# Designing a minibinder against a peptidylprolyl isomerase

The target is a eukaryotic peptidylprolyl isomerase.

Target sequence: MVLEKKIQRAGDGRTYPQAGQTCVVHYIGTLTDGTEFDNSRKNIHTPFEFKLGNGEVIKGWDVGVAQMSVGERSTLTCSPDFGYGSFGYPGCIPPNATLMFDIELIAIREA

Starting binder sequence: DFNELYNKLTPKEKRDLAEEFAKVVKEVKAKGELSIGSLKDFKRVLAEASKRAAKKNGGAAYFLKIKNRLLPYMSDKQLKFADEILKGIKNQ

This is the structural model for those sequences.
Amino acid sequence: MVLEKKIQRAGDGRTYPQAGQTCVVHYIGTLTDGTEFDNSRKNIHTPFEFKLGNGEVIKGWDVGVAQMSVGERSTLTCSPDFGYGSFGYPGCIPPNATLMFDIELIAIREA
Amino acid sequence: DFNELYNKLTPKEKRDLAEEFAKVVKEVKAKGELSIGSLKDFKRVLAEASKRAAKKNGGAAYFLKIKNRLLPYMSDKQLKFADEILKGIKNQ
């Protein structure tokens, strides 16, 4: 039942996204054993964009990215409740998995 | 909540849904169209997987039952977008 954020590279420390704004990120998703299940730079080849606080992404991202400033690169560790729970993501993520995301907040755009 | 709905399925329904979900994931991921953090993408994959599982389990009635339980988690725009993507996957 835990979301943890560990800063790997500090952002500007002053520009934080607000609910309704669009966050522009790159990310690498791994299981706790190191298995990579997604990488935005490899799989979609563009930054991923989502509207913060709008239920477009898993709970771990809505809560975690809201605490990141522009330029920040952080590891979000998402317990199953902040990820995909008991269903998982068949083919990629097993049931009840803790997910780790290396997320870089590149930019914030207005809604 | 989806997990609560999923947990009420029979063992066969759970297995068939998870199996079809994994197949759709493989197809969409091969096209570079899947972001694991995206709930929009999750709901899109789930809708197609539910449709495929319904075909294995007695047709439209089963599919409508699963789809109708999922509708509270989709906006009208997301539902229309999901339908367009699902048509593209099926016709390829």

All structures and binding effects described here come from computation, not from measurement.

## The binder's loop and its flanks

What happens when binder Leu34 changes to Phe and Leu39 to Tyr? Leu34, in the loop, touches target Tyr89, while Leu39, at the start of helix 3, meets target Glu56, Val57, Ile58 and Tyr84.

Predicted binding is stronger, and this mutant becomes the running best. Phe34 stays against target Tyr89, Tyr39 gives up target Ile58, and binder Ile36 now reaches target Ile93 and Phe101. Aromatic pairing or a better seated loop may help, though neither mutation can be credited alone.

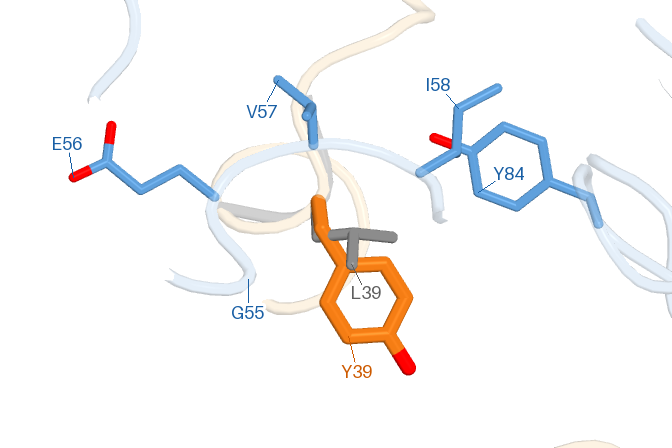
Binder Leu39 to Tyr beside target Glu56, Val57, Ile58 and Tyr84, with the old side chain gray, the new one orange and target residues blue. The close-ups each come from a single predicted structure, whose polar contacts are dashed; a bond that most other predictions lack is treated as absent in the text.

How does the binder's loop respond to Phe34 to Ile with Ser38 to Asp? The old residues rest against target Tyr89 and Phe48, respectively.

The mutant is a far poorer predicted binder. Both contacts persist, but binder Ile36 loses target Phe101. Removing the ring may loosen the fit, and a carboxylate may be costly beside the target's nonpolar Phe48.

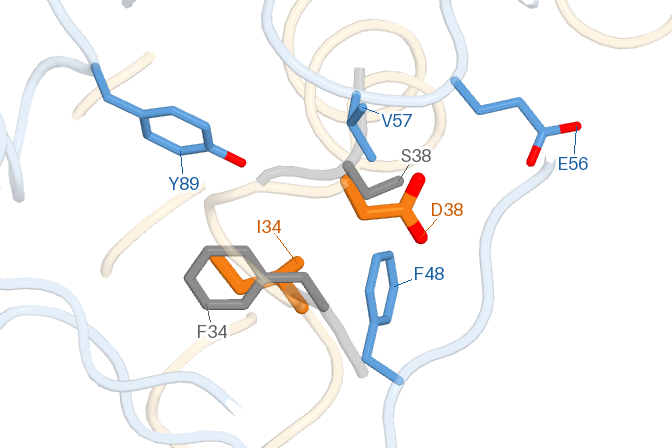
Binder Ser38 to Asp and Phe34 to Ile, with target Phe48, Glu56, Val57 and Tyr89.

What if the binder sheds two hydroxyls, through Tyr6 to Phe and Ser35 to Ala? Tyr6, in helix 1, touches target Phe87; Ser35, in the loop, hydrogen bonds to target Tyr27 and touches Phe48.

Predicted binding is essentially unchanged, and the running best stays. Both residues keep their packing partners, and the hydrogen bond disappears. That bond may be worth little, or new contacts, such as binder Phe34 with target Asp38 and Cys92, may compensate.

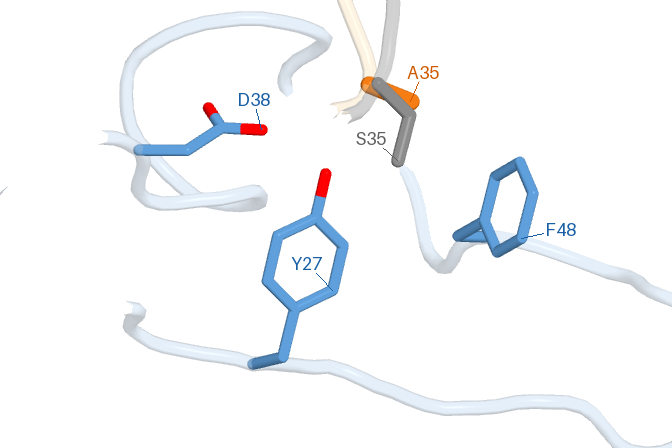
Binder Ser35 to Ala, with target Tyr27, Asp38 and Phe48.

## Helix 2 and the target's Phe87 to Pro90 stretch

What follows from binder Ala22 to Val and Lys40 to Gln? Ala22, in helix 2, sits against target Pro90, while Lys40, in helix 3, only grazes target Glu56.

This mutant is expected to be a much weaker binder. It cannot be placed reliably on the target, so contacts offer no explanation, though a branched valine could plausibly crowd target Pro90.

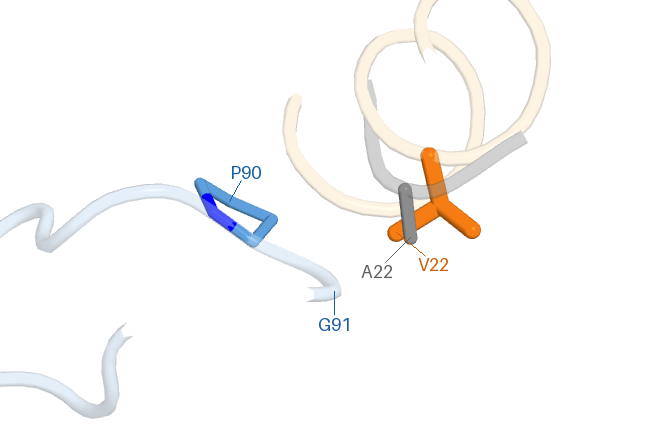
Binder Ala22 to Val, with target Pro90 and Gly91.

How do larger side chains fare, with binder Phe21 to Trp and Ser38 to Leu? Phe21, in helix 2, nestles among target Phe87, Tyr89 and Pro90, and Ser38 touches target Phe48.

Predicted binding is far weaker. The new residues keep the same partners, while binder Ser35 loses target Phe48. Extra bulk at either site may disturb the fit, but the contacts say little about so large a drop.

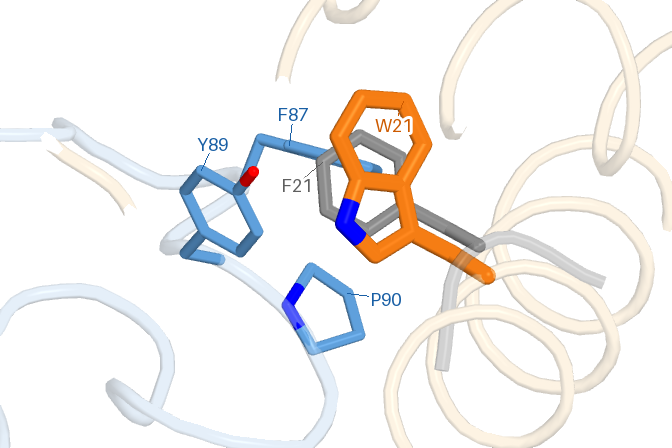
Binder Phe21 to Trp, with target Phe87, Tyr89 and Pro90.

What about binder Phe21 to Tyr with Lys40 to Arg? Phe21 meets target Phe87, Tyr89 and Pro90, and Lys40 lies just within reach of target Glu56.

The result is a much poorer predicted binder. Tyr21 retains the ring's partners, and Arg40 makes no lasting target contact. The contacts leave the loss unexplained, although burying a hydroxyl without a bonding partner could be costly.

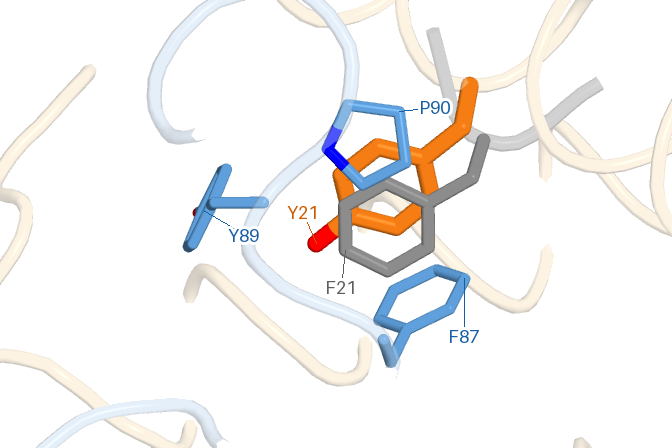
Binder Phe21 to Tyr, with target Phe87, Tyr89 and Pro90.

What comes of binder Tyr6 to His and Phe21 to Leu? Both original rings touch target Phe87, and Phe21 also meets target Tyr89 and Pro90.

Predicted binding is much weaker, and no dependable arrangement of the complex emerges. Leucine is hydrophobic but lacks a flat face, and histidine is smaller than tyrosine, so the enclosure around target Phe87 may loosen.

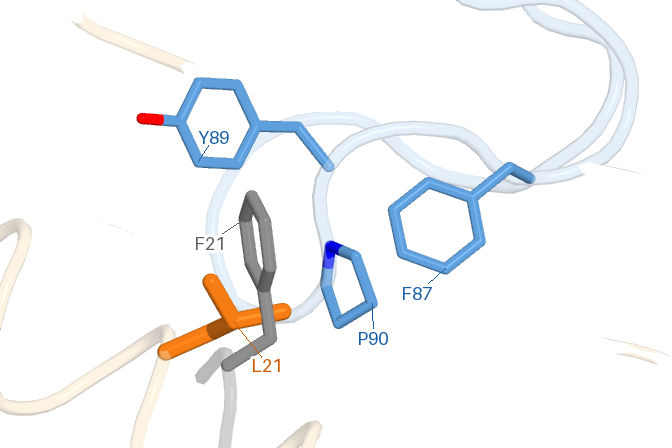
Binder Phe21 to Leu, with target Phe87, Tyr89 and Pro90.

Does the picture change when binder Phe21 to Leu is paired with Tyr6 to Arg? The same two rings around target Phe87 are replaced.

This too is a far poorer predicted binder than the running best, with an uncertain position on the target. The shared Leu21 is a natural suspect, but both mutants also lose Tyr6.

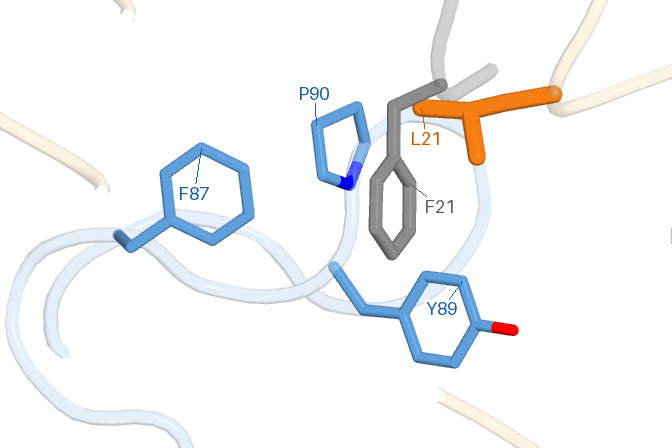
Binder Phe21 to Leu in this pairing, with target Phe87, Tyr89 and Pro90.

## Where the helices and loop meet the target

What is the effect of binder Ala18 to Val with Tyr39 to Thr? Ala18, in helix 2, touches target Pro90. Tyr39 lies against target Glu56, Val57 and Tyr84, sharing a backbone hydrogen bond with Glu56.

The mutant is expected to be a stronger binder and becomes the running best. Val18 still meets target Pro90. Thr39 loses target Tyr84 but keeps the backbone bond and adds hydrogen bonds to the backbone of target Gly55 and Glu56. Its short, polar side chain probably suits that stretch, and valine may also fill space better.

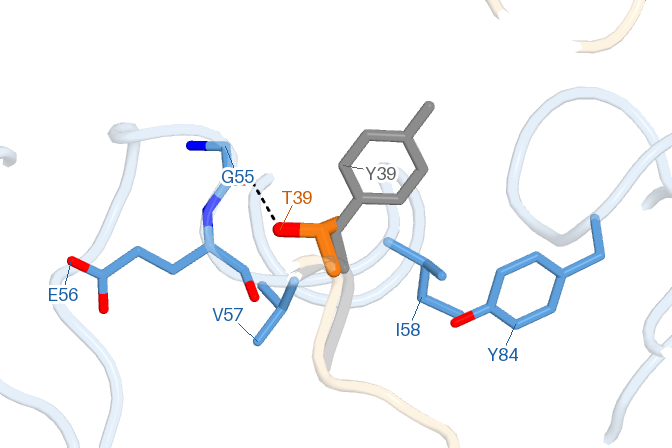
Binder Tyr39 to Thr, with target Gly55, Glu56, Val57, Ile58 and Tyr84.

How does binder Tyr6 to Phe combine with Ser35 to Asp? Tyr6 touches target Phe87, while Ser35 bonds to target Tyr27 and lies against Phe48.

Predicted binding is far weaker. Phe6 keeps its contact, and Asp35 hydrogen bonds to target Tyr27 and Asn43 but sits near the negative target Asp38. Since Tyr6 to Phe appeared earlier in a neutral mutant, charge repulsion is the likelier cause.

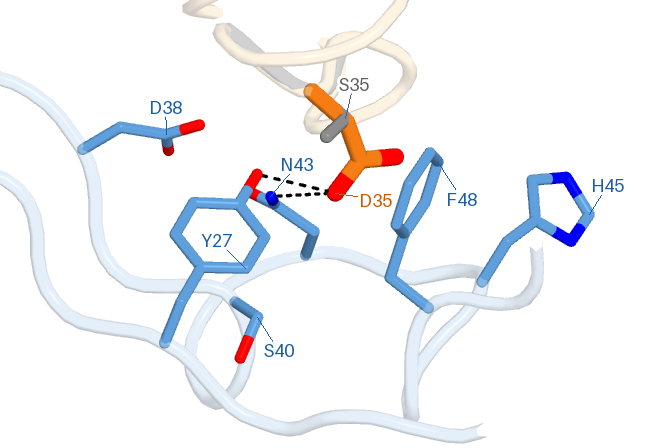
Binder Ser35 to Asp, with target Tyr27, Asp38, Asn43 and Phe48.

What do binder Asn7 to Leu and Phe21 to Ile do together? Asn7, in helix 1, hydrogen bonds to target Ser86, and Phe21 contacts target Phe87, Tyr89 and Pro90.

They give a much poorer predicted binder. Leu7 has no stable partner, Ile21 misses target Phe87, and binder Asn3 loses its bonds to the backbone of target Ser86 and Phe87. Both polar anchoring and ring packing appear to suffer.

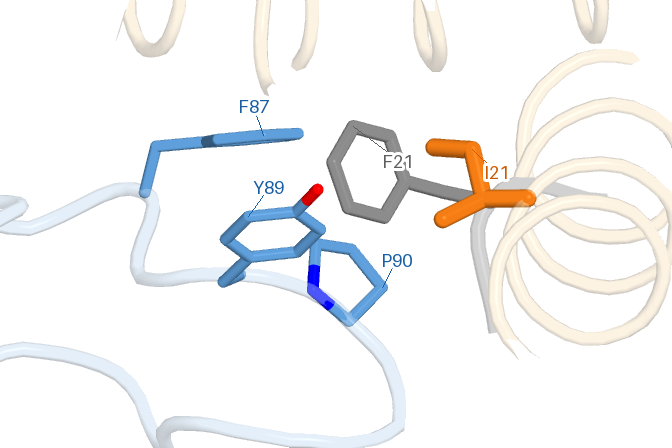
Binder Phe21 to Ile, with target Phe87, Tyr89 and Pro90.

What happens with binder Leu17 to Met and Gly37 to Trp? Leu17, in helix 2, touches target Phe87; Gly37, in the loop, shares a backbone hydrogen bond with target Ile58.

A far weaker binder is expected. Met17 keeps its partner, and Trp37 bonds to target Tyr27 and Asp38 while meeting the target's Phe37, Phe48, Ile58, Tyr84 and Phe101. However, the backbone bond to target Ile58 is gone, as is the one from binder Ile36 to target Asp38. The large ring probably pushes the loop out of place.

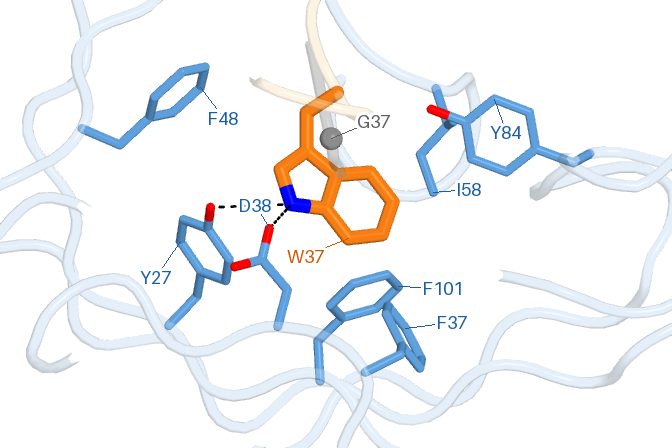
Binder Gly37 to Trp, with target Tyr27, Phe37, Asp38, Phe48, Ile58, Tyr84 and Phe101.

Where do binder Phe21 to Lys and Ile36 to Met lead? Phe21 faces target Phe87, Tyr89 and Pro90. Ile36, in the loop, fits among target Phe37, Asp38, Tyr89, Cys92, Ile93 and Phe101.

Predicted binding is much weaker, and the modelled complex is too uncertain to assign contacts. A charge among nonpolar rings is a plausible cost, as is swapping branched isoleucine for flexible methionine.

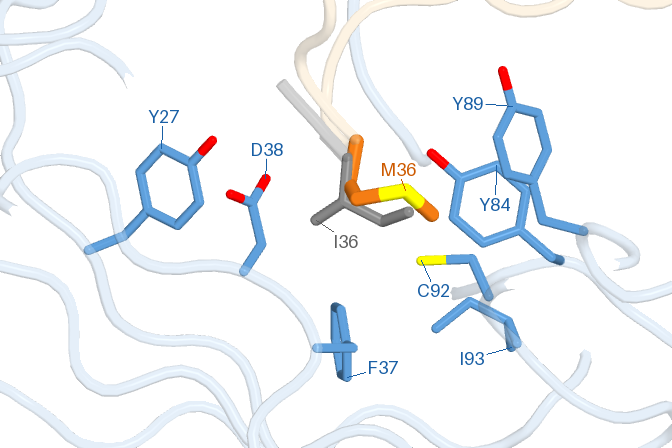
Binder Ile36 to Met, with target Phe37, Asp38, Tyr84, Tyr89, Cys92 and Ile93.

How does the binder take Asn3 to Gln with Gly37 to Leu? Asn3, in helix 1, hydrogen bonds to the backbone of target Tyr84, Ser86 and Phe87, and Gly37 to that of target Ile58.

This is a far poorer predicted binder. Gln3 keeps those backbone bonds but loses a bond to the side chain of target Ser86. Leu37 touches target Tyr27, Ile58, Trp61 and Phe101 yet forfeits its backbone bond. As with tryptophan, added packing may come at the price of the loop's seating.

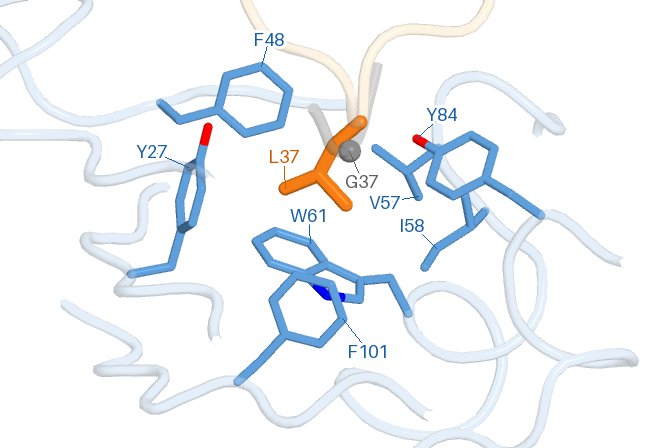
Binder Gly37 to Leu, with target Tyr27, Ile58, Trp61 and Phe101.

What if helix 2 becomes more polar, through binder Phe21 to Arg and Val25 to Thr? Both old residues touch target Tyr89, and Phe21 also meets target Phe87 and Pro90.

The mutant is expected to bind much more weakly. Arg21 bonds to the backbone of target Phe87 and Gly88 but leaves Tyr89, while Thr25 bonds to the backbone of target Pro90. These bonds probably fail to repay the lost ring packing and the cost of stripping water from polar groups.

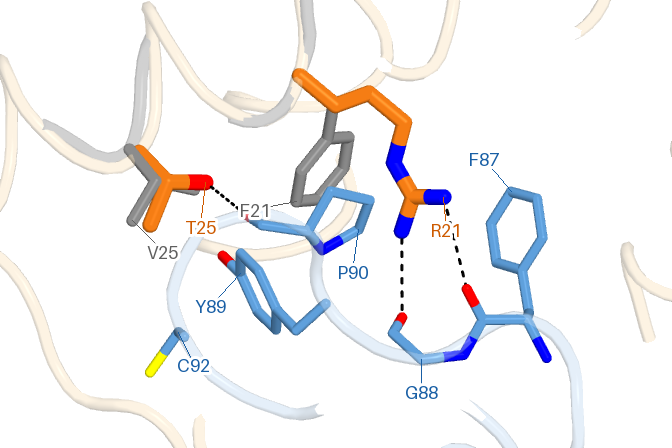
Binder Phe21 to Arg and Val25 to Thr, with target Phe87, Gly88, Tyr89 and Pro90.

What results from binder Leu17 to Pro and Phe34 to Glu? The original residues lean on target Phe87 and Tyr89, respectively.

Predicted binding is far weaker, with no trustworthy placement of the binder. Proline may disrupt helix 2, and glutamate puts a charge where a ring had been, so either could be responsible.

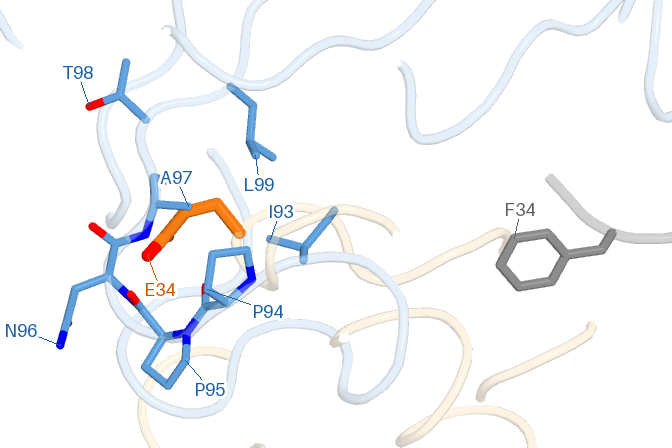
Binder Phe34 to Glu, with the mutant laid onto the earlier design's pose and target residues Ile93 through Leu99 drawn.

What do binder Gly37 to Pro and Val45 to Ile bring? Gly37 makes its backbone bond with target Ile58, and Val45, in helix 3, only brushes target Tyr89.

The mutant is a better predicted binder and becomes the running best. Pro37 meets target Tyr27 and Trp61 while preserving the bond to Ile58, which tryptophan and leucine both lost. Ile45 now rests against target Tyr89, and binder Val18 reaches target Phe87. Proline's compact ring may fill the pocket without displacing the loop, though Ile45 could share the credit.

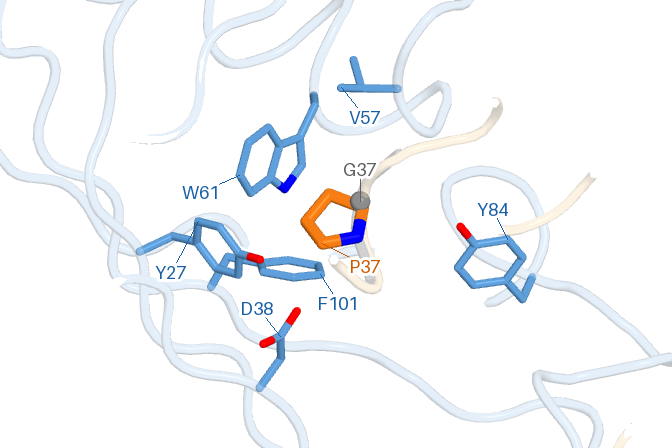
Binder Gly37 to Pro, with target Tyr27, Asp38, Val57, Trp61, Tyr84 and Phe101.

## The whole interface

The best design overall carries Ala18 to Val, Leu34 to Phe, Gly37 to Pro, Leu39 to Thr (by way of Tyr) and Val45 to Ile. It is expected to be a far stronger binder than the starting design, and its interface is predicted with confidence.

Final binder sequence: DFNELYNKLTPKEKRDLVEEFAKVVKEVKAKGEFSIPSTKDFKRILAEASKRAAKKNGGAAYFLKIKNRLLPYMSDKQLKFADEILKGIKNQ

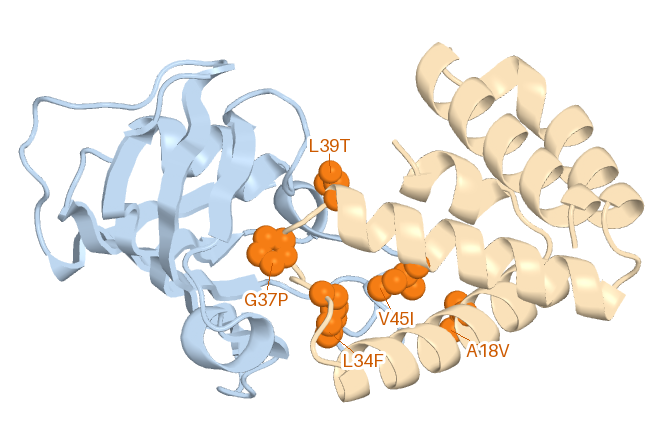
The final complex, with the target pale blue, the binder pale orange and side chains that differ from the start as orange spheres.

The predictions favor a hydrophobic cradle around target Phe87, Tyr89 and Pro90. Binder Phe21 lies at its center, supported by rings at positions 2, 6, 34 and 42, aliphatic side chains at 17, 18, 25 and 45, and a small Ala22. At the rim, binder Asn3 and Asn7 supply hydrogen bonds around target Ser86. Every mutant that replaces Phe21 has much weaker predicted binding, although mutations always come in pairs here, so preferences at single positions remain inferences.

In and beside the binder's loop, the predictions favor Ile36 and a compact Pro37, with backbone bonds to target Asp38, Tyr84 and Ile58 intact. They also favor small, uncharged residues at binder positions 35 and 38, and a short hydrogen bonding side chain at 39. They disfavor acidic residues in this loop, charges in the cradle, proline within helix 2, and bulk at position 37 that gains contacts by sacrificing backbone hydrogen bonds.